Designing a minibinder against the transcriptional regulator MraZ

The target is MraZ from Phycisphaerales, possibly a single domain of it: MLFTGSSEHTIDDKKRLSIASKHRSLLPQSVSAWYCVPWPTGVLRLYPEPTFMELANKWDDSLTPTDDQAQLMSTLFGFAERVEMDSGGRVRLPQKHLDLVGTGSAVVVLGAKNRLEVRSSEGWQDEEQKRFAELSKLVAGTTPSSGS

The starting design is an 81-residue helical minibinder: NEREAFARALLFMMELELKELGFDGEDFREELRERAYERMEEIEEEMEEEDPNPSEDEFQERMFREMNRWFEEFEEELRNQ

Predicted starting complex, target first:
């Protein structure tokens, strides 16, 4: 699954977020749930359920188990909440997660490769320009373009 | 303990984010770790002055929000160097 593009949405008073059809259509038919993870960059990460399970296994395998590492993994997975999509393609976001990230109701849902990210729509255009500028600096070779 | 585990989880997520933003050298991670722990200690001291016995939810919510703001400033500083 490769999530790209963005869409603007409003989180309603029942804390529901519509998942755009362009993003829903990338899910296998058997997948109807996401894992919602608040991230310390002020976004909510929405991983498709099978994607989150794969990541959880990779994170566990990539660390040598210790008491500290076991506590770290327990804390990270304790933040994650399984959210099921309803028949209208909406998910109810946990109130605790909304409180932690403080997005407000006007949000942008971004495709971020293996996941969606939900963030405040406020200031997103300026942040997007910053990210594009940094990406351009990191690409050292020829950039394909129709009108340089 | 639970507070130390929470702080390490926040740091781990910030390290992952720093790498995704293109700041993936060990020098960036070391600077993040040092400055983030310093900031977390300051926040913890502030919370103890305000309420010497906060719930774990209150501790986690405050720490998460403060470090989100701090990380945004940290990232901006890196981009301006």
């Amino acid at each position: 699954m490769l999530f790209t593009g963005s869409s603007e949405h409003t989180i309603d008073d029942k804390k529901r977020l519509s998942i755009a059809s362009k993003h829903r259509s990338l899910l296998p038919q058997s997948v109807s749930a996401w894992y919602c993870v608040p991230w310390p960059t002020g976004v909510l990460r929405l991983y498709p359920e099978p994607t989150f399970m794969e990541l959880a296994n990779k994170w566990d395998d990539s660390l040598t188990p210790t008491d500290d590492q076991a506590q770290l993994m327990s804390t990270l997975f304790g933040f994650a909440e399984r959210v099921e999509m309803d028949s209208g393609g909406r998910v109810r976001l946990p109130q605790k997660h909304l409180d932690l990230v403080g997005t407000g109701s006007a949000v942008v849902v971004l495709g971020a490769k293996n996941r969606l990210e939900v963030r405040s729509s406020e200031g997103w255009q300026d942040e997007e320009q910053k990210r594009f500028a940094e990406l351009s600096k990191l690409v050292a070779g020829t950039t394909p373009s129709s009108g340089s | 303990n639970e507070r130390e585990a929470f702080a390490r989880a926040l740091l781990f997520m910030m390290e992952l984010e720093l790498k995704e933003l293109g700041f993936d050298g060990e020098d960036f991670r070391e600077e993040l770790r040092e400055r983030a722990y310093e900031r977390m200690e300051e926040i913890e001291e502030e919370m103890e002055e305000e309420d010497p016995n906060p719930s774990e939810d209150e501790f986690q919510e405050r720490m998460f929000r403060e470090m989100n703001r701090w990380f945004e400033e940290f990232e901006e500083e890196l981009r301006n160097q």

The site centers on a stretch of the target running from P38 to G42. Nearby are helical surfaces bearing W59, L72, T75, L76 and F79, a patch formed by K96, D99, L100 and V101, and the basic residues R45 and R115. The binder meets this site with its first and third helices. All structures and outcomes described here are computed, not measured. Each variant is made from the current lead, initially the starting design, and is compared with it.

The first variant changes R to Q at position 8 and E to I at position 17. Binder R8 forms a salt bridge with target D68, while E17 hydrogen bonds to target W39, rests against T41 and pairs with R45. The mutations weaken predicted affinity, and the variant finds no reliable placement. Two salt bridges are forfeited, and isoleucine cannot hydrogen bond to W39, so lost polar contacts are a plausible cause.

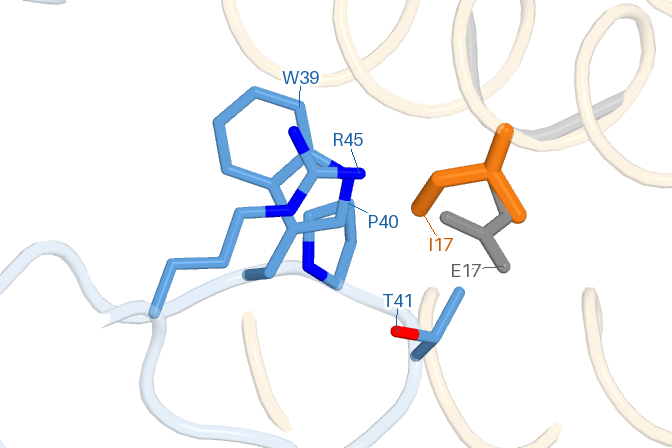
E to I at position 17, overlaid on the earlier pose near target W39, P40, T41 and R45, with the old side chain gray, the new one orange and target residues blue. Dashes in these pictures mark polar contacts in a single prediction; a bond that most other predictions lack is treated as absent in the text.

Next come A to F at position 9 and F to Y at position 12. Binder A9 lies against target T75 and L76, and F12 against L72 and L76. In the prediction, the pair seems to hurt binding, leaving the complex uncertain. A large ring may not fit where alanine sat, or the tyrosine hydroxyl may be unwelcome among leucines.

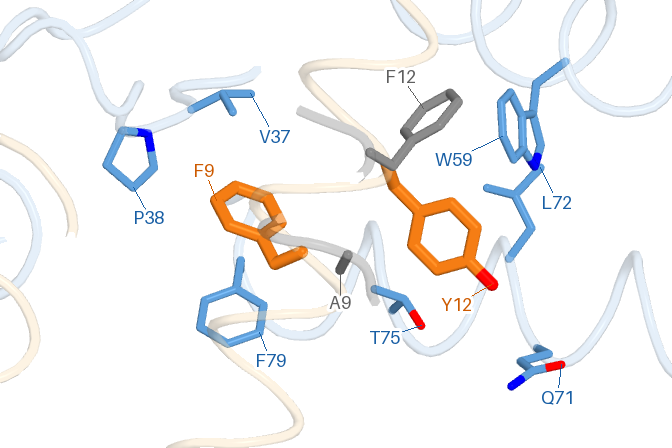
A to F at position 9 and F to Y at position 12, with target W59, L72, T75 and F79.

Another variant combines E to T at position 17 with N to R at position 68. Binder E17 contacts target W39, T41 and R45, while N68 touches P40 and T41 and hydrogen bonds to the G42 backbone. The predicted verdict is a large gain, and this becomes the current lead. Binder T17 keeps the hydrogen bond to target W39 without the salt bridge. Binder R68 lies along target P40 and G42 and reaches the V101 backbone. Either mutation may be responsible, but comparison with isoleucine suggests that the hydrogen bond matters more than the charge at position 17.

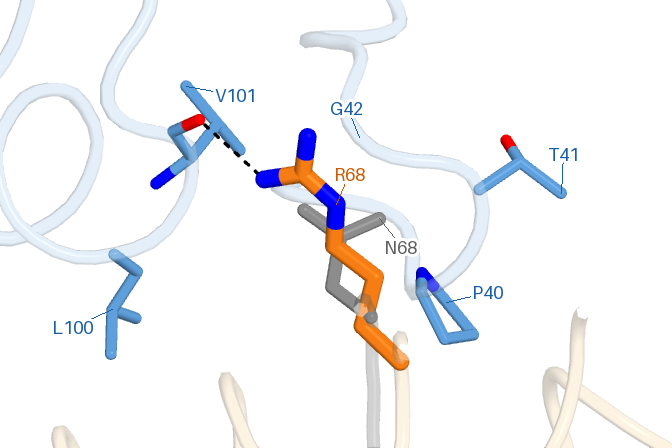
N to R at position 68, with target P40, T41, G42, L100 and V101.

With T17 and R68 in place, A goes to H at position 5 and R to Y at position 29. Binder A5 touches target T75, and R29, in the second helix, has no lasting target contact. The model suggests that recognition is essentially unaffected, so the lead stands. Binder H5 touches target Q71 and T75 and hydrogen bonds to Q71, while Y29 stays out of contact. A bond at the rim may gain little over one to water.

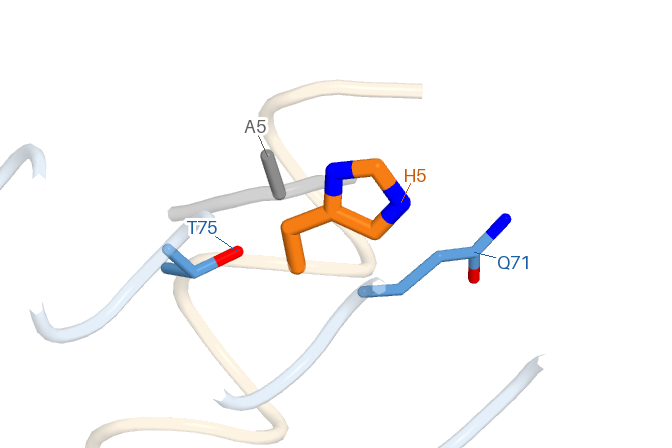
A to H at position 5, with target Q71 and T75.

The next variant changes F to H at both positions 6 and 64. Binder F6 rests on target F79, and F64 spans P38, W39, P40, L100 and V101. This sequence is predicted to bind about as tightly as the lead and is not adopted. Binder H6 retains target F79, H64 retains P38, P40 and L100, and binder L10 gains contact with P40. Histidine's flat ring probably preserves enough of the original packing.

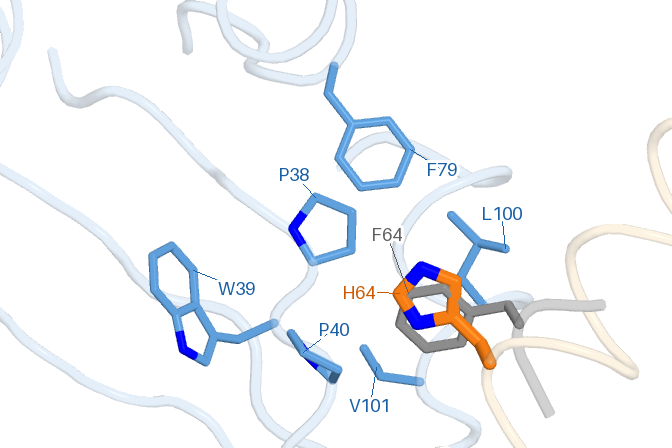
F to H at position 64, with target P38, W39, P40, L100 and V101.

Consider now E to F at position 15 and E to Q at position 20. Binder E15 has no persistent partner, whereas E20 forms a salt bridge with target R45. Predicted affinity falls sharply. Binder F15 reaches target L63 and Q20 hydrogen bonds to R45, but M14 loses target P40. A neutral amide may be a poor substitute for a carboxylate beside arginine, although the new ring could also be shifting the helix.

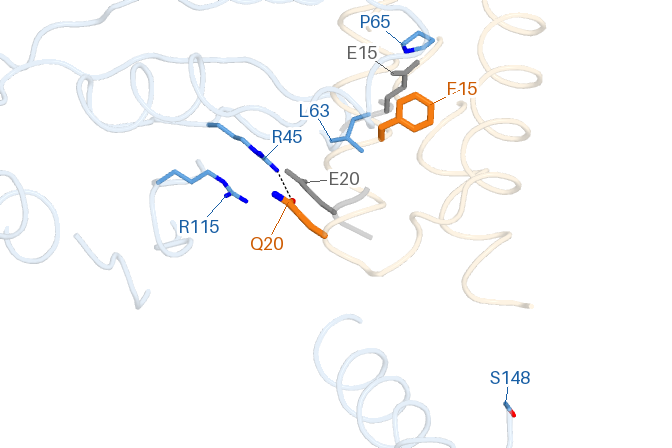
E to Q at position 20 and E to F at position 15, with target R45, L63 and R115.

In the third helix, E goes to I at position 61 and E to M at position 72. Binder E61 only grazes target D99 and L100, and E72 makes no regular contact. The pair seems to help modelled binding, and both mutations enter the lead. Binder I61 packs against target D99, while M72 remains off the interface. Removing a negative charge near an aspartate is a likely benefit, though an indirect effect of M72 cannot be excluded.

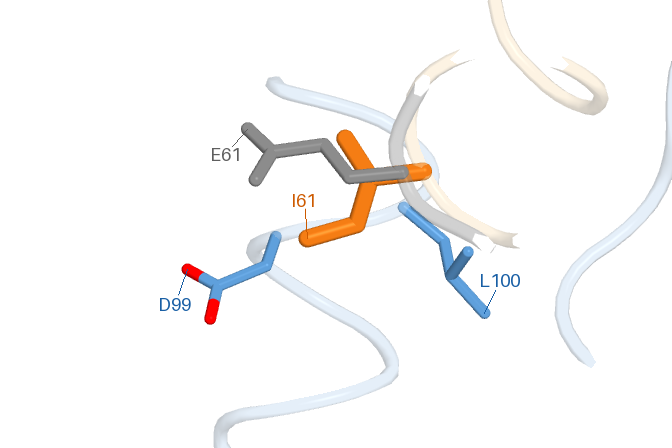
E to I at position 61, with target D99 and L100.

The following variant has F to E at position 6 and F to I at position 71. These binder rings contact target F79 and T41, respectively. The computed verdict is a large loss. Binder E6 merely brushes target T75, and I71 merely brushes P40. Binder L10 and Q60 pick up target F79, but M14 and L16 lose P40 and W59, and binder R79 approaches the like charge of target K130. Removing both rings appears to unsettle the interface widely.

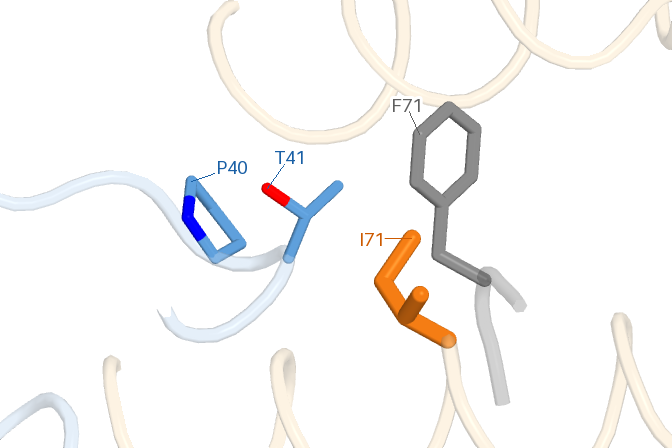
F to I at position 71, with target P40 and T41.

Next, K goes to E at position 19 and E to A at position 44. Neither binder residue holds a target contact. The model suggests no real effect on recognition, and the lead is unchanged. The replacements make no steady contacts either, which probably explains why even a charge reversal is tolerated.

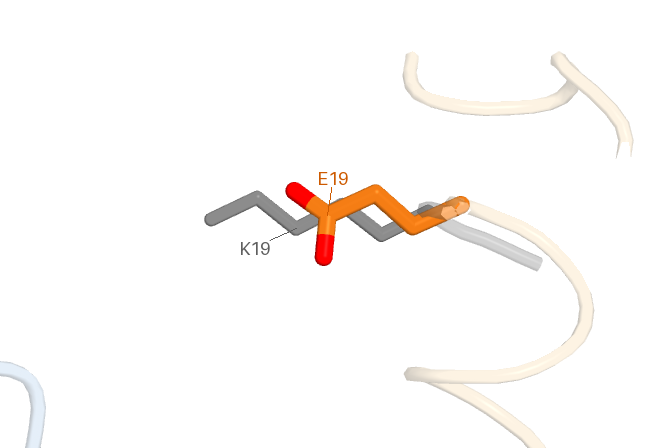
K to E at position 19, with no target residue close enough to be drawn.

Another variant pairs M to L at position 13 with F to N at position 28. Binder M13 sits among target W39, P40, L76 and F79, while F28 is off the interface. This sequence is predicted to bind more tightly and becomes the current lead. Binder L13 keeps target W39, P40 and F79, and A9 gains F79. N28 makes no lasting contact, and the salt bridges from binder R8 to target D68 and from binder E20 to target R115 disappear. The less flexible leucine may seat the helix better, but its effect is not separated from that of N28.

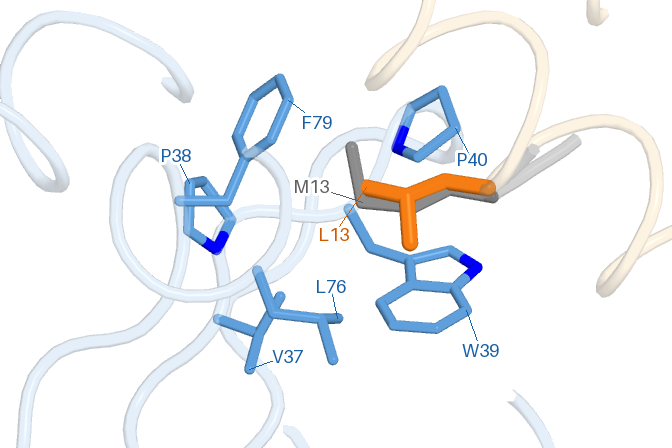
M to L at position 13, with target W39, P40, L76 and F79.

On this background, A goes to S at position 9 and M to V at position 14. Binder A9 touches target T75 and F79, and M14 touches P40. The mutations greatly weaken predicted affinity. Both new residues keep the same partners, so the contacts do not explain the result. Burial of a hydroxyl is one possibility, and serine and valine also favor helices less than the residues they replace.

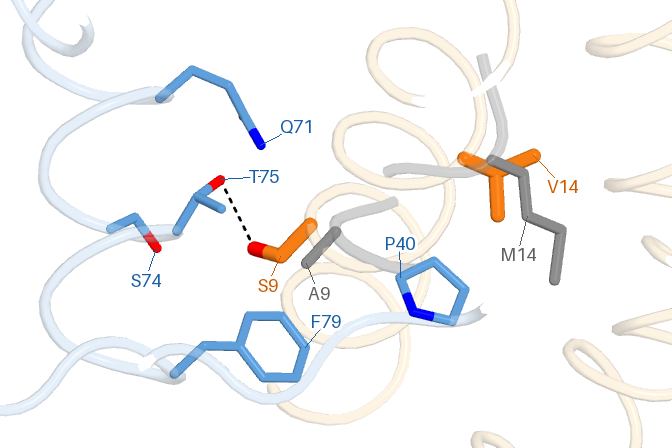
A to S at position 9 and M to V at position 14, with target P40, T75 and F79.

The next mutations are F to V at position 6 and R to K at position 8. Binder F6 lies on target F79, while R8 now only skims Q71. Together they seem to hurt modelled binding badly. Binder K8 forms a salt bridge with target D68, but V6 hardly reaches F79. Binder L13 trades target F79 for L76, and F64 loses V101. The salt bridge apparently cannot offset the loosened hydrophobic packing.

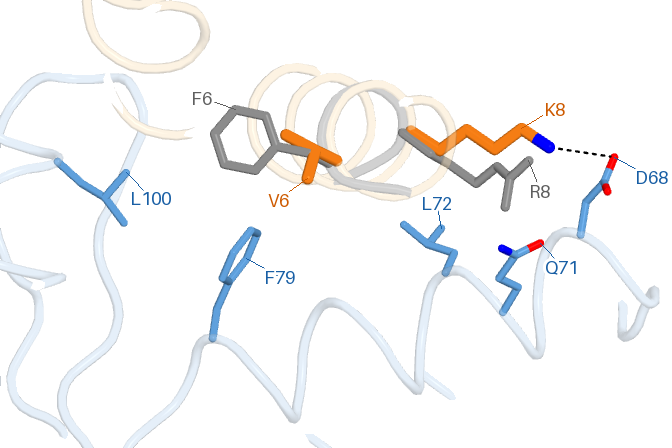
R to K at position 8 and F to V at position 6, with target D68, Q71 and F79.

Now A goes to S at position 5 and E to A at position 66. Binder A5 has only a glancing contact with target Q71, and E66 has no steady partner. The predicted verdict is neutral, and neither mutation is kept. Binder S5 hydrogen bonds to target Q71 and touches T75, L13 gains target L76, and A66 stays out of contact. As with histidine, a bond to Q71 brings no evident reward.

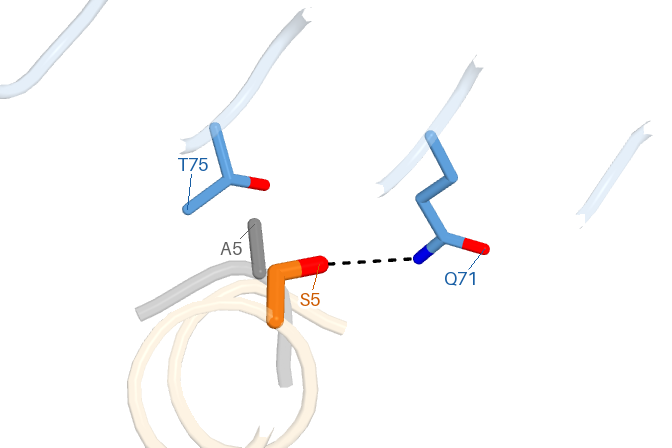
A to S at position 5, with target Q71 and T75.

A further variant carries A to V at position 5 and F to D at position 64. Binder A5 lies at the edge near target Q71, while F64 covers P38, W39, P40, L100 and V101. The model suggests that recognition is severely hindered, and it yields no trustworthy arrangement. Since position 5 accepts two other residues, suspicion falls on aspartate, which would put a charge into a nonpolar pocket.

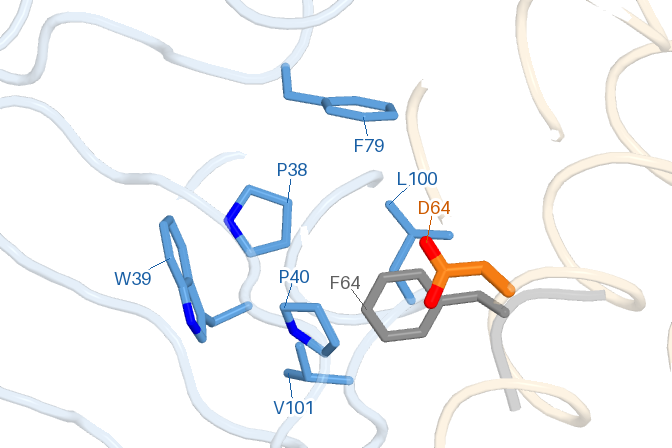
F to D at position 64, with target P38, W39, P40, L100 and V101.

In the first helix, F goes to L at position 6 and L to K at position 10. Both binder residues contact target F79, and L10 also touches P40. This sequence is predicted to bind far more loosely, with no well-defined docking. Losing the ring and placing a charge beside it could each disrupt the cover over target F79.

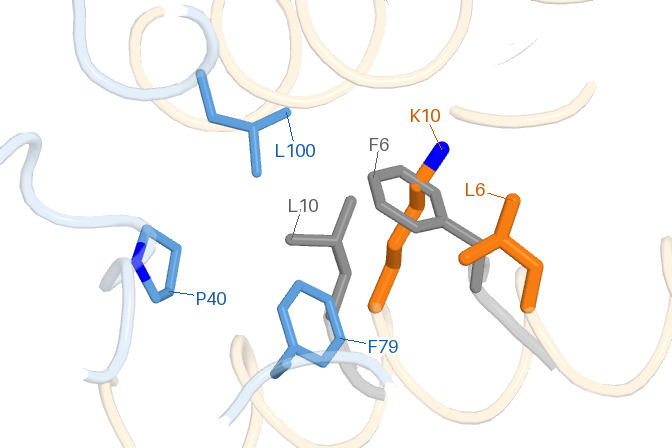
F to L at position 6 and L to K at position 10, overlaid on the earlier pose near target P40, F79 and L100.

Another variant joins F to L at position 6 with R to W at position 68. Binder F6 contacts target F79, while R68 lies along P40 and G42 and bonds to the V101 backbone. Predicted affinity drops steeply, and the binding geometry is unresolved. Bulky tryptophan is unlikely to reproduce arginine's reach, but the leucine shared with the previous variant could account for both results.

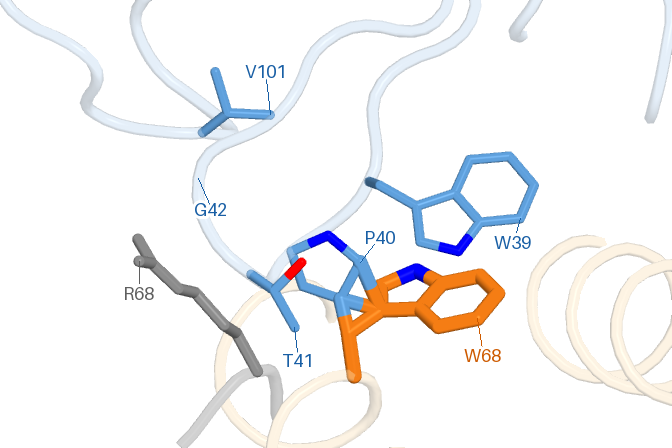
R to W at position 68, with target P40, T41, G42 and V101.

Next are L to V at position 10 and L to R at position 13. Both binder leucines touch target P40 and F79, and L13 also meets W39. The pair seems to hurt modelled binding. Binder V10 scarcely reaches target P40, and F64 loses V101. Binder R13 keeps leucine's partners and adds hydrogen bonds to the backbone of target P38 and L76. These bonds may not repay the cost of burying a charge and shortening its neighbor.

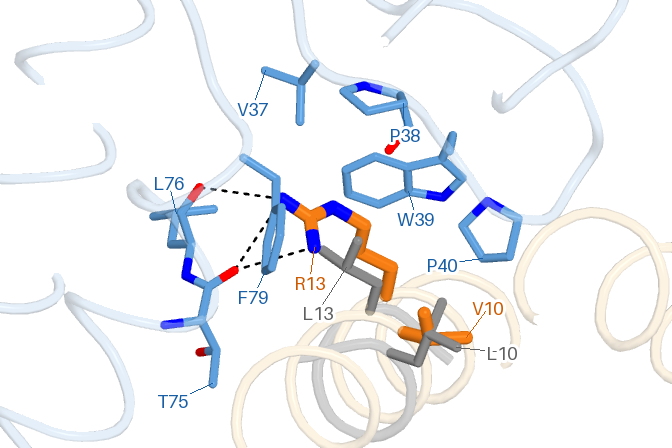
L to R at position 13 and L to V at position 10, with target P38, W39, P40, L76 and F79.

The following variant changes L to Y at position 10 and F to I at position 64. Binder L10 bridges target P40 and F79, and F64 fills the pocket between P38, W39, P40, L100 and V101. The computed verdict is a heavy loss. Binder Y10 keeps only target P40, and I64 only L100. Binder A5 gains target Q71, but A9 and I61 lose F79 and D99. Branched isoleucine probably cannot span the pocket as a ring does, and tyrosine may be too large for its space.

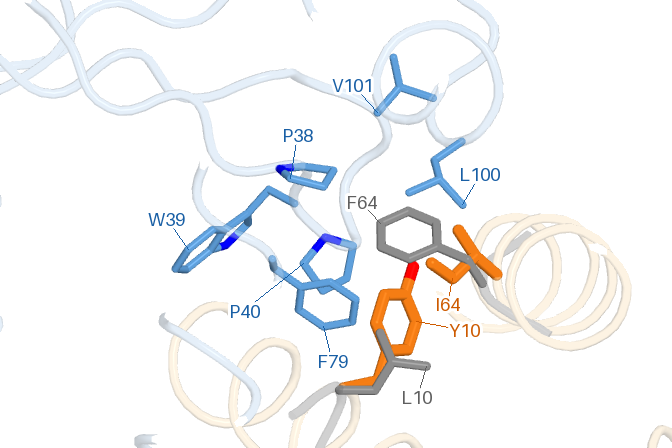
F to I at position 64 and L to Y at position 10, with target P38, W39, P40, F79, L100 and V101.

Then L goes to V at position 16 and E to H at position 20. Binder L16 touches target W39 and W59, and E20 pairs with R45. The model suggests that recognition suffers greatly. Binder V16 just brushes target W39, and H20 has no stable partner. Binder R68 gains packing against target V101, but F12 and F64 lose W59 and V101. Valine seems too short, and the lost salt bridge echoes the glutamine variant.

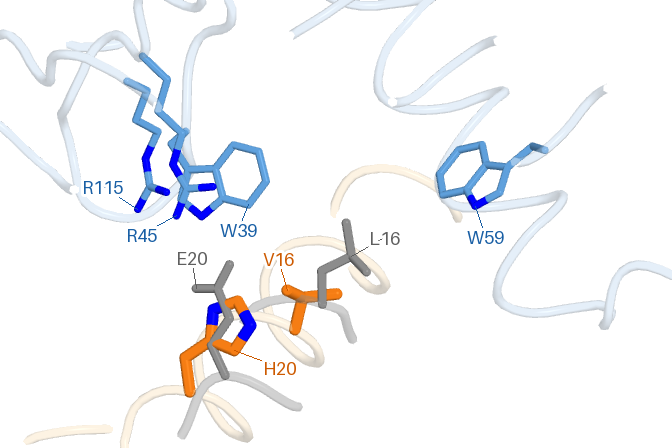
E to H at position 20 and L to V at position 16, with target W39, R45, W59 and R115.

The best design is the lead that carries L13, T17, N28, I61, R68 and M72. Its predicted binding is far better than that of the start, and its interface is modelled with confidence. Its sequence is: NEREAFARALLFLMELTLKELGFDGEDNREELRERAYERMEEIEEEMEEEDPNPSEDEFQIRMFREMRRWFMEFEEELRNQ

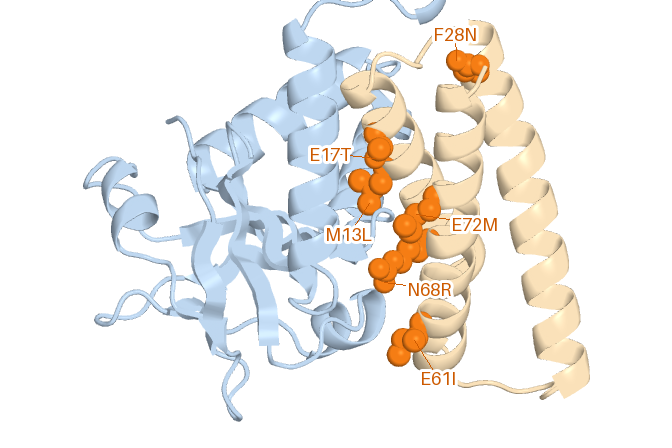
The final complex, with the target pale blue, the binder pale orange and side chains that differ from the start as orange spheres.

Because every variant carries two mutations, preferences at single positions are inferences. The predictions favor a continuous hydrophobic face on the binder's first helix. It has a flat ring at position 6 against target F79, a small alanine at 9, leucines at 10 and 13 between target P40 and F79, and methionine at 14 on P40. Binder F12 covers target W59, L72 and L76, and L16 reaches target W39 and W59. In the third helix, position 64 favors a ring between target P40 and L100. Histidine is tolerated at 6 and 64, but phenylalanine is retained at both.

Around this core, the predictions favor threonine at binder position 17 to hydrogen bond to target W39, glutamate at 20 for target R45, an uncharged residue at 61 beside target D99, and arginine at 68 to reach the target V101 backbone. Binder D57 and Q60 also engage target K96, and binder R65 bonds to the D99 backbone, although none of these is varied. The predictions disfavor charges in the core, trading its rings for aliphatic side chains, shortening its residues to valine and crowding position 9. Extra polar contacts at the rim offer little predicted benefit.